Researcher: A phenylalanine stands out among lysines and an arginine on one helix of our target, the RNA polymerase sigma-70 factor from Sphingobacterium.

The target sequence is: MKSENTIIVDFKTPNDFEVLYGNTSEQLFNIIFKQVRDHAITEELVQNIYLRLWERRFEIQLSIPIQHYLNRAAKLAALDYLKTNNRRNIHLKQLYIEQEESDNVTEKTVFFRDLKKRIHAITDQLPPKCRTVFVMSREQGLNTRTISQRLSIAEKTVEAHLTKALKAIKNSIDRKI

The starting minibinder, 68 residues long, is: GMSAEEQEQELNDFANYFYDLMMDLNQLSLDEGEITPEEFERNAERYKQIRMQMKQEGYTRKARAAAQ

Folding the sequences together gives this model.
């Protein structure tokens, strides 16, 4: 029975709009909630999407099914919210969009390899000692004590190098990813 | 080259590495007062989902390669 809900439905009368809302709003909620993880905010963003659609119902000309339009609006609303309220994660929101919008395995593979390449490039720009500590800790899985022993430096010095590396990576991700 | 199983393992390794790195950055932001505990938990859940999606992608690719 779910296939009836994918049929293009007019949205210019109150009755048709109510049917559209009933048939599509749960999916929009789920799309937004995956990103936002806050029920009240998700409800507000869903409501705003439908309010905008209703206000512009006589102006909007769709070249795609209304469901696809609404799904895209939901994804963009979630990202706009996250951008405004958490600037530290703006570049990671791009990862979510490309990942969720792609049903193509090849596109997902290219996306993940591009992400790997970007992170590798950022870590290559670290100062040599910071990079060495970072690689030992995060790529080789060595704990602070083992790194301290192998490099013959204090554990506090290892922690300082790691913190410096993480700060440099964070600043570069904010600019590039 | 690399077998489908080796490709899956490489993607799984990167997924774990990515998650650990992003959680380190998340903790640094929390410690510096740049995000709230609620934002920290939202970020943590998002990074878990990305890690899971990467691992699922590796499994799906291996399954499709075996079917060919």
């Amino acid at each position: 029975m779910k296939s009836e809900n994918t049929i293009i439905v007019d949205f210019k009368t109150p009755n048709d709009f109510e049917v559209l809302y009933g048939n599509t709003s749960e999916q929009l909620f789920n799309i937004i909630f995956k990103q936002v993880r806050d029920h009240a905010i998700t409800e507000e963003l869903v409501q705003n999407i439908y309010l905008r659609l209703w206000e512009r119902r006589f102006e909007i000309q769709l070249s795609i099914p209304i469901q696809h339009y609404l799904n895209r609006a939901a994804k963009l609303a979630a990202l706009d919210y996250l951008k405004t309220n958490n600037r530290r994660n703006i570049h990671l929101k791009q990862l979510y969009i490309e990942q969720e919008e792609s049903d193509n395995v090849t596109e997902k593979t290219v996306f993940f390899r591009d992400l790997k390449k970007r992170i590798h490039a950022i870590t290559d720009q670290l100062p040599p000692k910071c990079r060495t500590v970072f690689v030992m800790s995060r790529e080789q899985g060595l704990n602070t004590r083992t790194i301290s022993q192998r490099l013959s430096i204090a554990e506090k010095t290892v922690e300082a190098h790691l913190t410096k590396a993480l700060k440099a990576i964070k600043n570069s991700i904010d600019r590039k990813i | 080259g690399m077998s489908a199983e080796e490709q899956e393992q490489e993607l799984n390794d990167f997924a774990n590495y990515f998650y650990d790195l992003m959680m380190d950055l998340n903790q640094l932001s929390l410690d510096e007062g740049e995000i709230t505990p609620e934002e920290f938990e939202r970020n943590a859940e998002r990074y878990k989902q990305i890690r899971m999606q990467m691992k699922q992608e590796g499994y799906t690719r291996k399954a499709r390669a075996a079917a060919q």

How do the two meet?

Modeller: That phenylalanine is the target's F112, and the binder's second helix rests against it. The binder's first helix lies along a hydrophobic surface that includes the target's L115, I119, F134, L166 and I169, bordered by charged residues such as R138, K167 and K170. However plausible they seem, all the structures and binding effects we discuss are predictions, with no measurement behind them.

Researcher: The first candidate carries L11F, in the binder's first helix. How does it fare?

Modeller: The substitution is computed to be favorable. L11 has no lasting contact with the target, whereas F11 lies against the target's F112, and the binder shifts its position. The larger ring probably spans a gap that leucine leaves open, bringing two aromatic side chains together. F11 is carried forward in the running best.

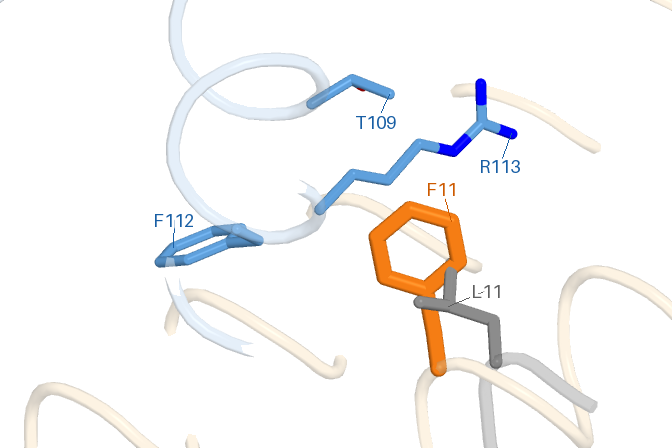
L11F is shown near the target's T109, F112 and R113, with the old side chain gray, the new one orange and target residues blue. These views use one predicted model apiece and draw its polar contacts as dashes; a bond that most other predictions lack is treated as absent in the text.

Researcher: What about the same exchange farther along that helix, L25F?

Modeller: That is computed to be strongly unfavorable. L25 sits against the target's L166 and K170, and with phenylalanine there the binder cannot be placed reliably. Leucine may already fill the available space, though there are no trustworthy new contacts to confirm it.

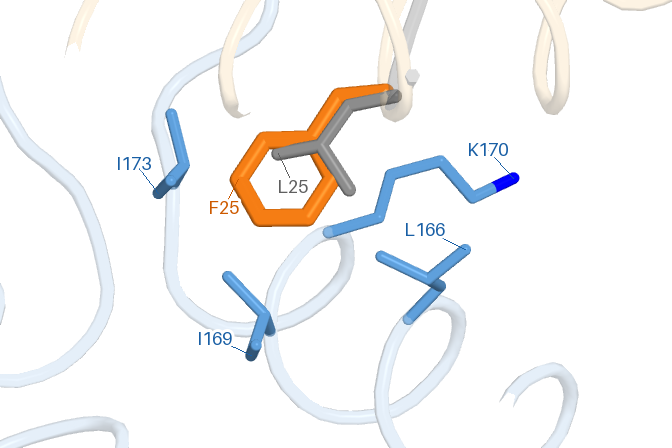
L25F is laid onto the earlier design's pose beside the target's L166, I169, K170 and I173.

Researcher: And S29W, toward the end of the first helix?

Modeller: Against the running best, it is computed to be very unfavorable. Serine only grazes the target's K170, while tryptophan reaches K170, I173 and R175. The binder moves: its Y17 and F18 gain contacts, but its F14 leaves the target's L115 and its L28 leaves K167. Accommodating the big ring seems to cost more than the added contacts return.

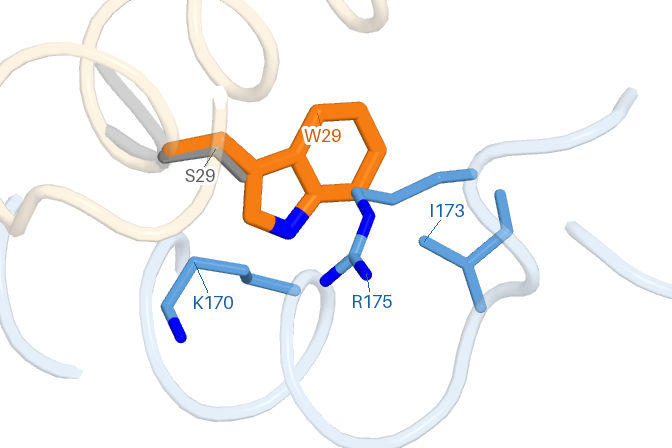
S29W is shown with the target's K170, I173 and R175.

Researcher: What does R46E do in the second helix?

Modeller: The charge reversal is computed to be unfavorable. R46 hydrogen-bonds to the backbone of the target's L92 and leans on K93, while E46 finds no steady partner. Glutamate is shorter and cannot donate that hydrogen bond, which may explain the loss. Elsewhere, the target's I119 trades contact with the binder's F18 for Y17.

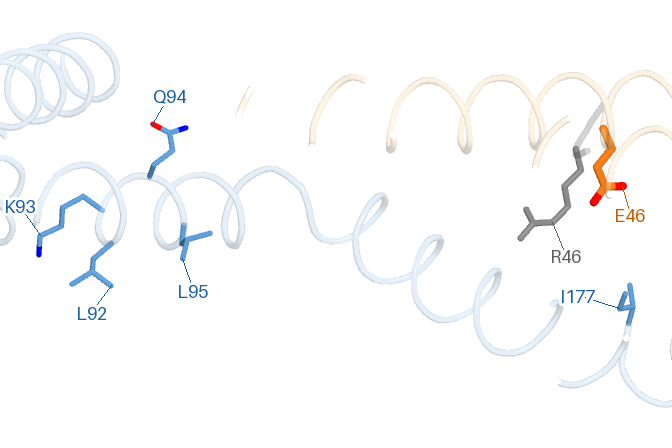
R46E is shown with the target's L92, K93, Q94, L95 and I177.

Researcher: Back in the first helix, how does F14S compare?

Modeller: It is computed to be unfavorable by a wide margin. F14 covers the target's L115, K116 and I119, and serine keeps none of them. In the shifted complex the binder's Y17 picks up K116, but its F18 and M22 lose hydrophobic contacts and its E57 loses a hydrogen bond to T109. This suggests that the ring helps seat the whole binder.

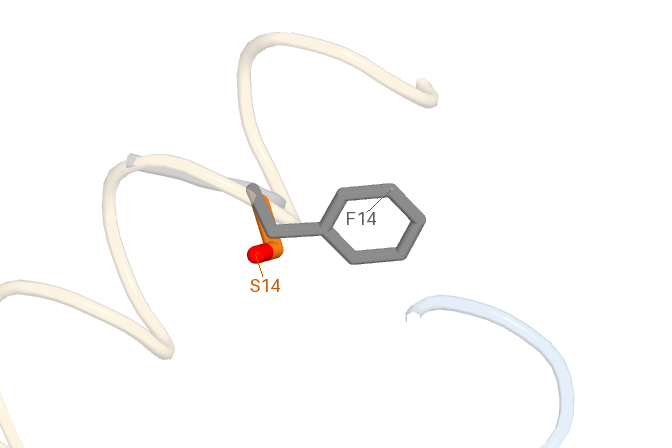
F14S is shown with no target residue close enough to be drawn.

Researcher: One turn along, what happens with F18I?

Modeller: This candidate is computed to be strongly unfavorable. F18 touches the target's L92, L115 and I119, and the isoleucine variant has no dependable bound arrangement. Isoleucine is hydrophobic too, but it is shorter and branches near the backbone, so it probably cannot cover the same patch.

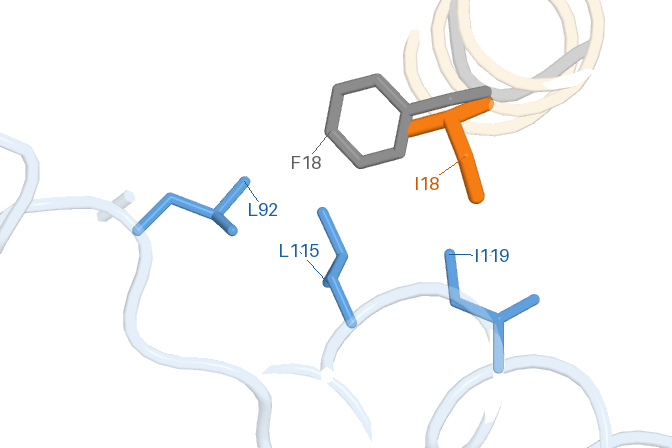
F18I is laid onto the earlier design's pose beside the target's L92, L115 and I119.

Researcher: How about leucine at position 14, F14L?

Modeller: Leucine is computed to be unfavorable. It contacts the target's F112 in place of L115, K116 and I119. As the binder resettles, its E10 gains a salt bridge to R113, but its M22 comes off I173 and its E57 off T109 and F112. The penalty is smaller than with serine, so hydrophobic bulk appears to replace part of what the ring provides.

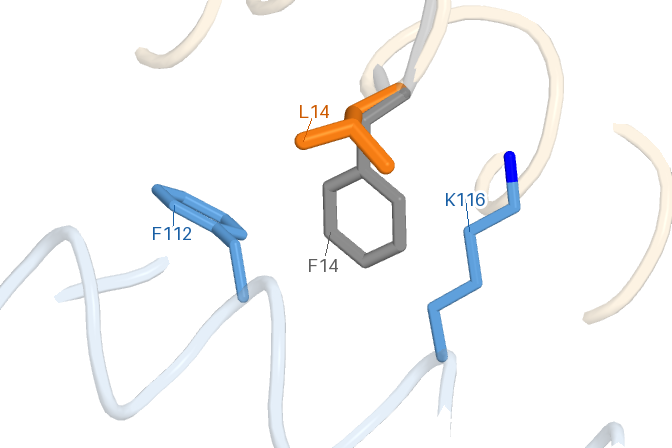
F14L is shown with the target's F112 and K116.

Researcher: What is the result for M54I, in the second helix?

Modeller: It is computed to be highly unfavorable. Both side chains touch the target's F112, so the contacts do not explain the difference. The binder does shift, and flexible methionine may mold to the ring better than isoleucine.

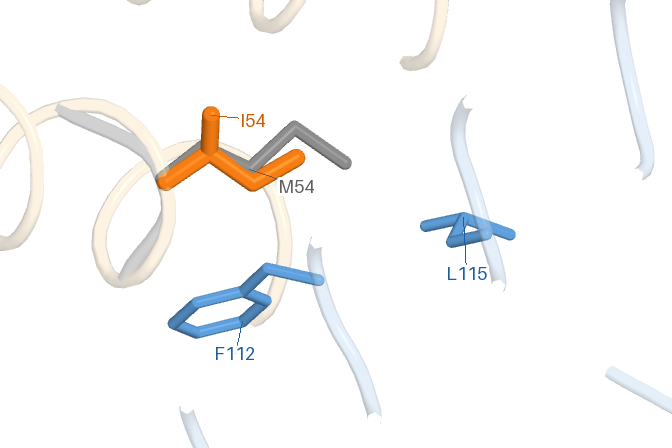
M54I is shown with the target's F112 and L115.

Researcher: And L21W, in the first helix?

Modeller: Tryptophan there is computed to be very unfavorable. L21 nestles against the target's F134 and I169, whereas the variant yields no reliable complex. The likely inference is that the double ring is too large for that spot.

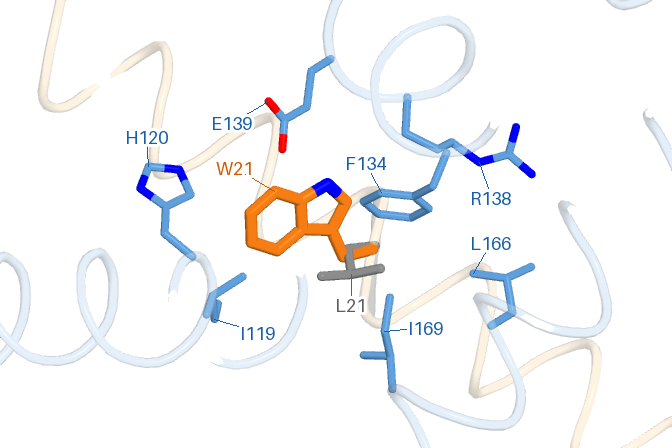
L21W is laid onto the earlier design's pose among target residues including I119, F134, L166 and I169.

Researcher: What does L21Y give?

Modeller: It too is computed to be strongly unfavorable. Leucine's fit against the target's F134 and I169 again gives way to an uncertain placement. Tyrosine brings both a rigid ring and a polar hydroxyl to a hydrophobic site, and either could be responsible.

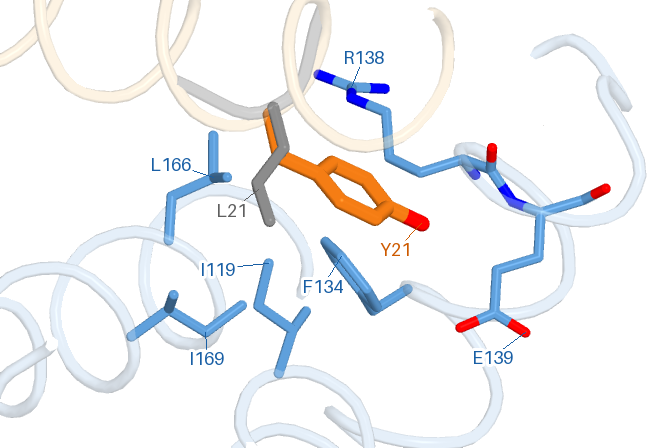
L21Y is laid onto the earlier design's pose among target residues including F134, R138, E139 and I169.

Researcher: How does D24T fare, a turn farther on?

Modeller: The effect is computed to be large and unfavorable. D24 forms a salt bridge with the target's R138 and touches L166. Threonine still touches both and hydrogen-bonds to R138, but has no charge. The binder shifts, its D20 takes over the salt bridge, and its L28 loses L166. A negative charge seems to serve best at position 24 itself.

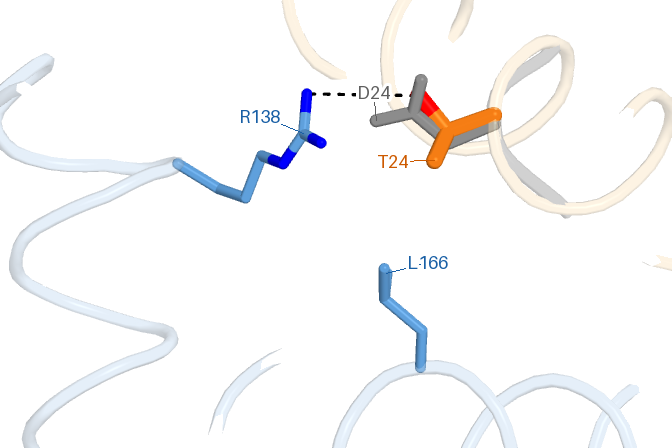
D24T is shown with the target's R138 and L166.

Researcher: What about tyrosine at position 14, F14Y?

Modeller: That substitution is computed to be heavily unfavorable. Where F14 lies on the target's L115, K116 and I119, Y14 leaves the binder without a credible position. The only addition is a hydroxyl, which may crowd the patch or be buried without a partner. The running best still carries L11F alone.

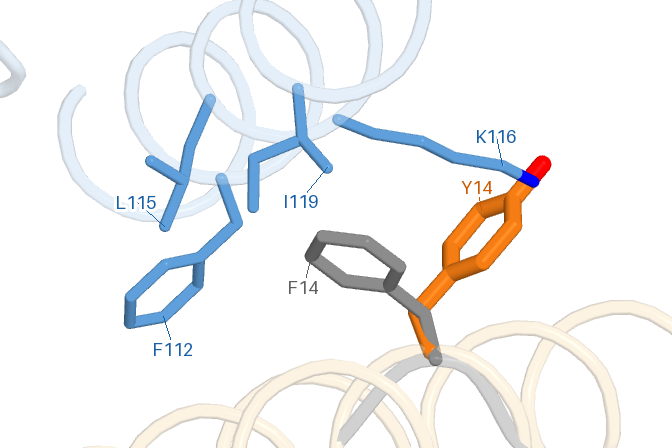
F14Y is laid onto the earlier design's pose beside the target's F112, L115, K116 and I119.

Researcher: In the second helix, what comes of R61I?

Modeller: It is computed to be favorable, and joins L11F in the running best. R61 touches the target's T109 but holds its positive charge near R113. Isoleucine only brushes those two, so relief of repulsion is the likelier benefit. The target's R113 also gains a hydrogen bond from the binder's Q7 and contact with its F11, while the binder's Q53 reaches F112.

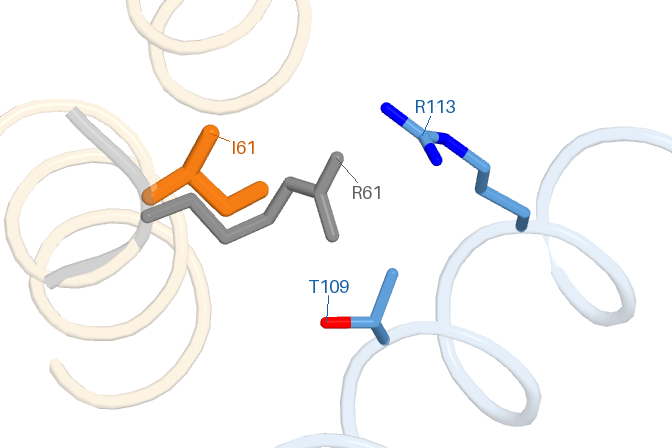
R61I is shown with the target's T109 and R113.

Researcher: On that background, how does L21F do?

Modeller: Phenylalanine is computed to be very unfavorable. L21 still meets the target's F134 and I169 in the running best, and F21 gives no convincing complex. This ring has no hydroxyl, so size or shape is the simplest explanation for all three aromatic substitutions here.

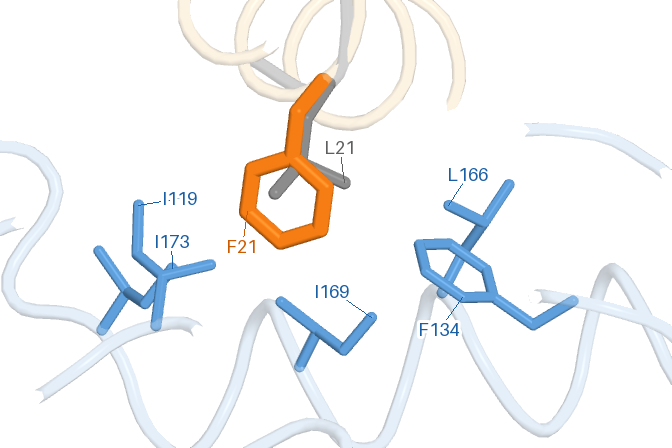
L21F is laid onto the earlier design's pose beside the target's I119, F134, L166, I169 and I173.

Researcher: And E57V, in the second helix?

Modeller: This one is computed to be favorable, and is kept in the running best. E57 lies against the target's K108, T109 and F112, with hydrogen bonds to the side chain and backbone of T109. Valine gives up those bonds but keeps the same neighbors, and the binder shifts so that its T60 meets V105. A compact nonpolar group may suit the edge of F112 better than a charge that must shed water to sit there.

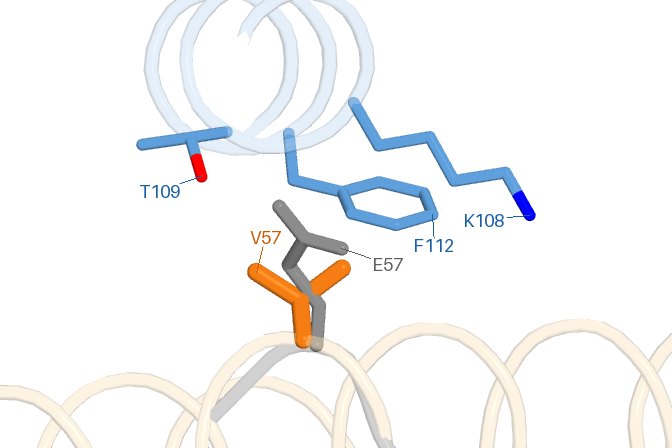
E57V is shown with the target's K108, T109 and F112.

Researcher: What does R64Q do, near the end of that helix?

Modeller: It is computed to be about neutral, so the running best keeps R64. Arginine only skims the target's V105, and glutamine has no persistent contact. Although the binder shifts, this peripheral side chain appears to contribute little.

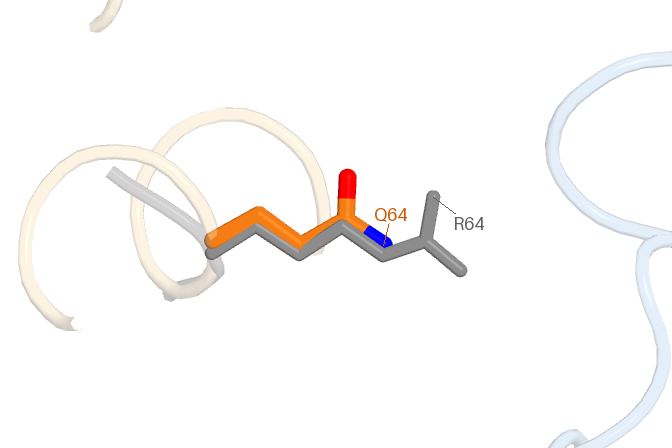
R64Q is shown with no target residue near enough to be drawn.

Researcher: Which design comes out best overall?

Modeller: The one combining L11F, E57V and R61I. Its binding is computed to be far more favorable than that of the start, and its interface is predicted with confidence.

Its sequence is: GMSAEEQEQEFNDFANYFYDLMMDLNQLSLDEGEITPEEFERNAERYKQIRMQMKQVGYTIKARAAAQ

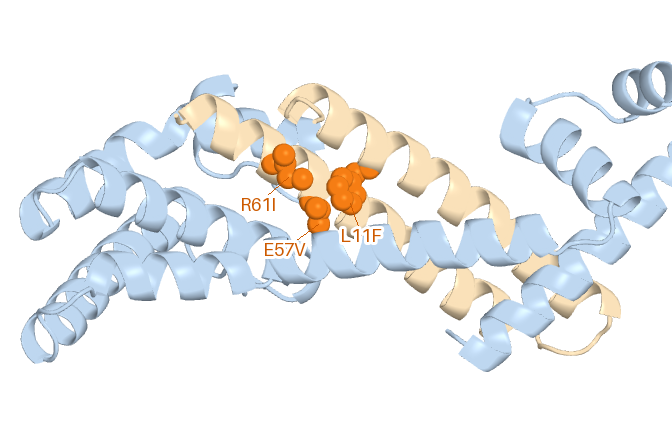
The whole final complex is shown with the target pale blue, the binder pale orange and the side chains from L11F, E57V and R61I as orange spheres.

Researcher: So what does this target want from a binder?

Modeller: The predictions favor a closely fitted hydrophobic face on the first helix. That means phenylalanine at 11 against the target's F112, phenylalanines at 14 and 18 over L115 and I119, leucine at 21 against F134 and I169, and leucine at 25 against L166 and K170. Acidic residues border that face, with D24 preferred opposite the target's R138. The binder's E10, E32 and E34 also form modelled salt bridges, though no candidate tests them.

On the second helix, the predictions favor methionine at 54 and valine at 57 around the target's F112, uncharged isoleucine at 61 near R113, and arginine over glutamate at 46. They argue against aromatic rings at 21 or 25, tryptophan at 29, isoleucine at 18 or 54, a smaller or hydroxyl-bearing residue at 14, losing the charge at 24, and placing a positive charge beside the target's R113.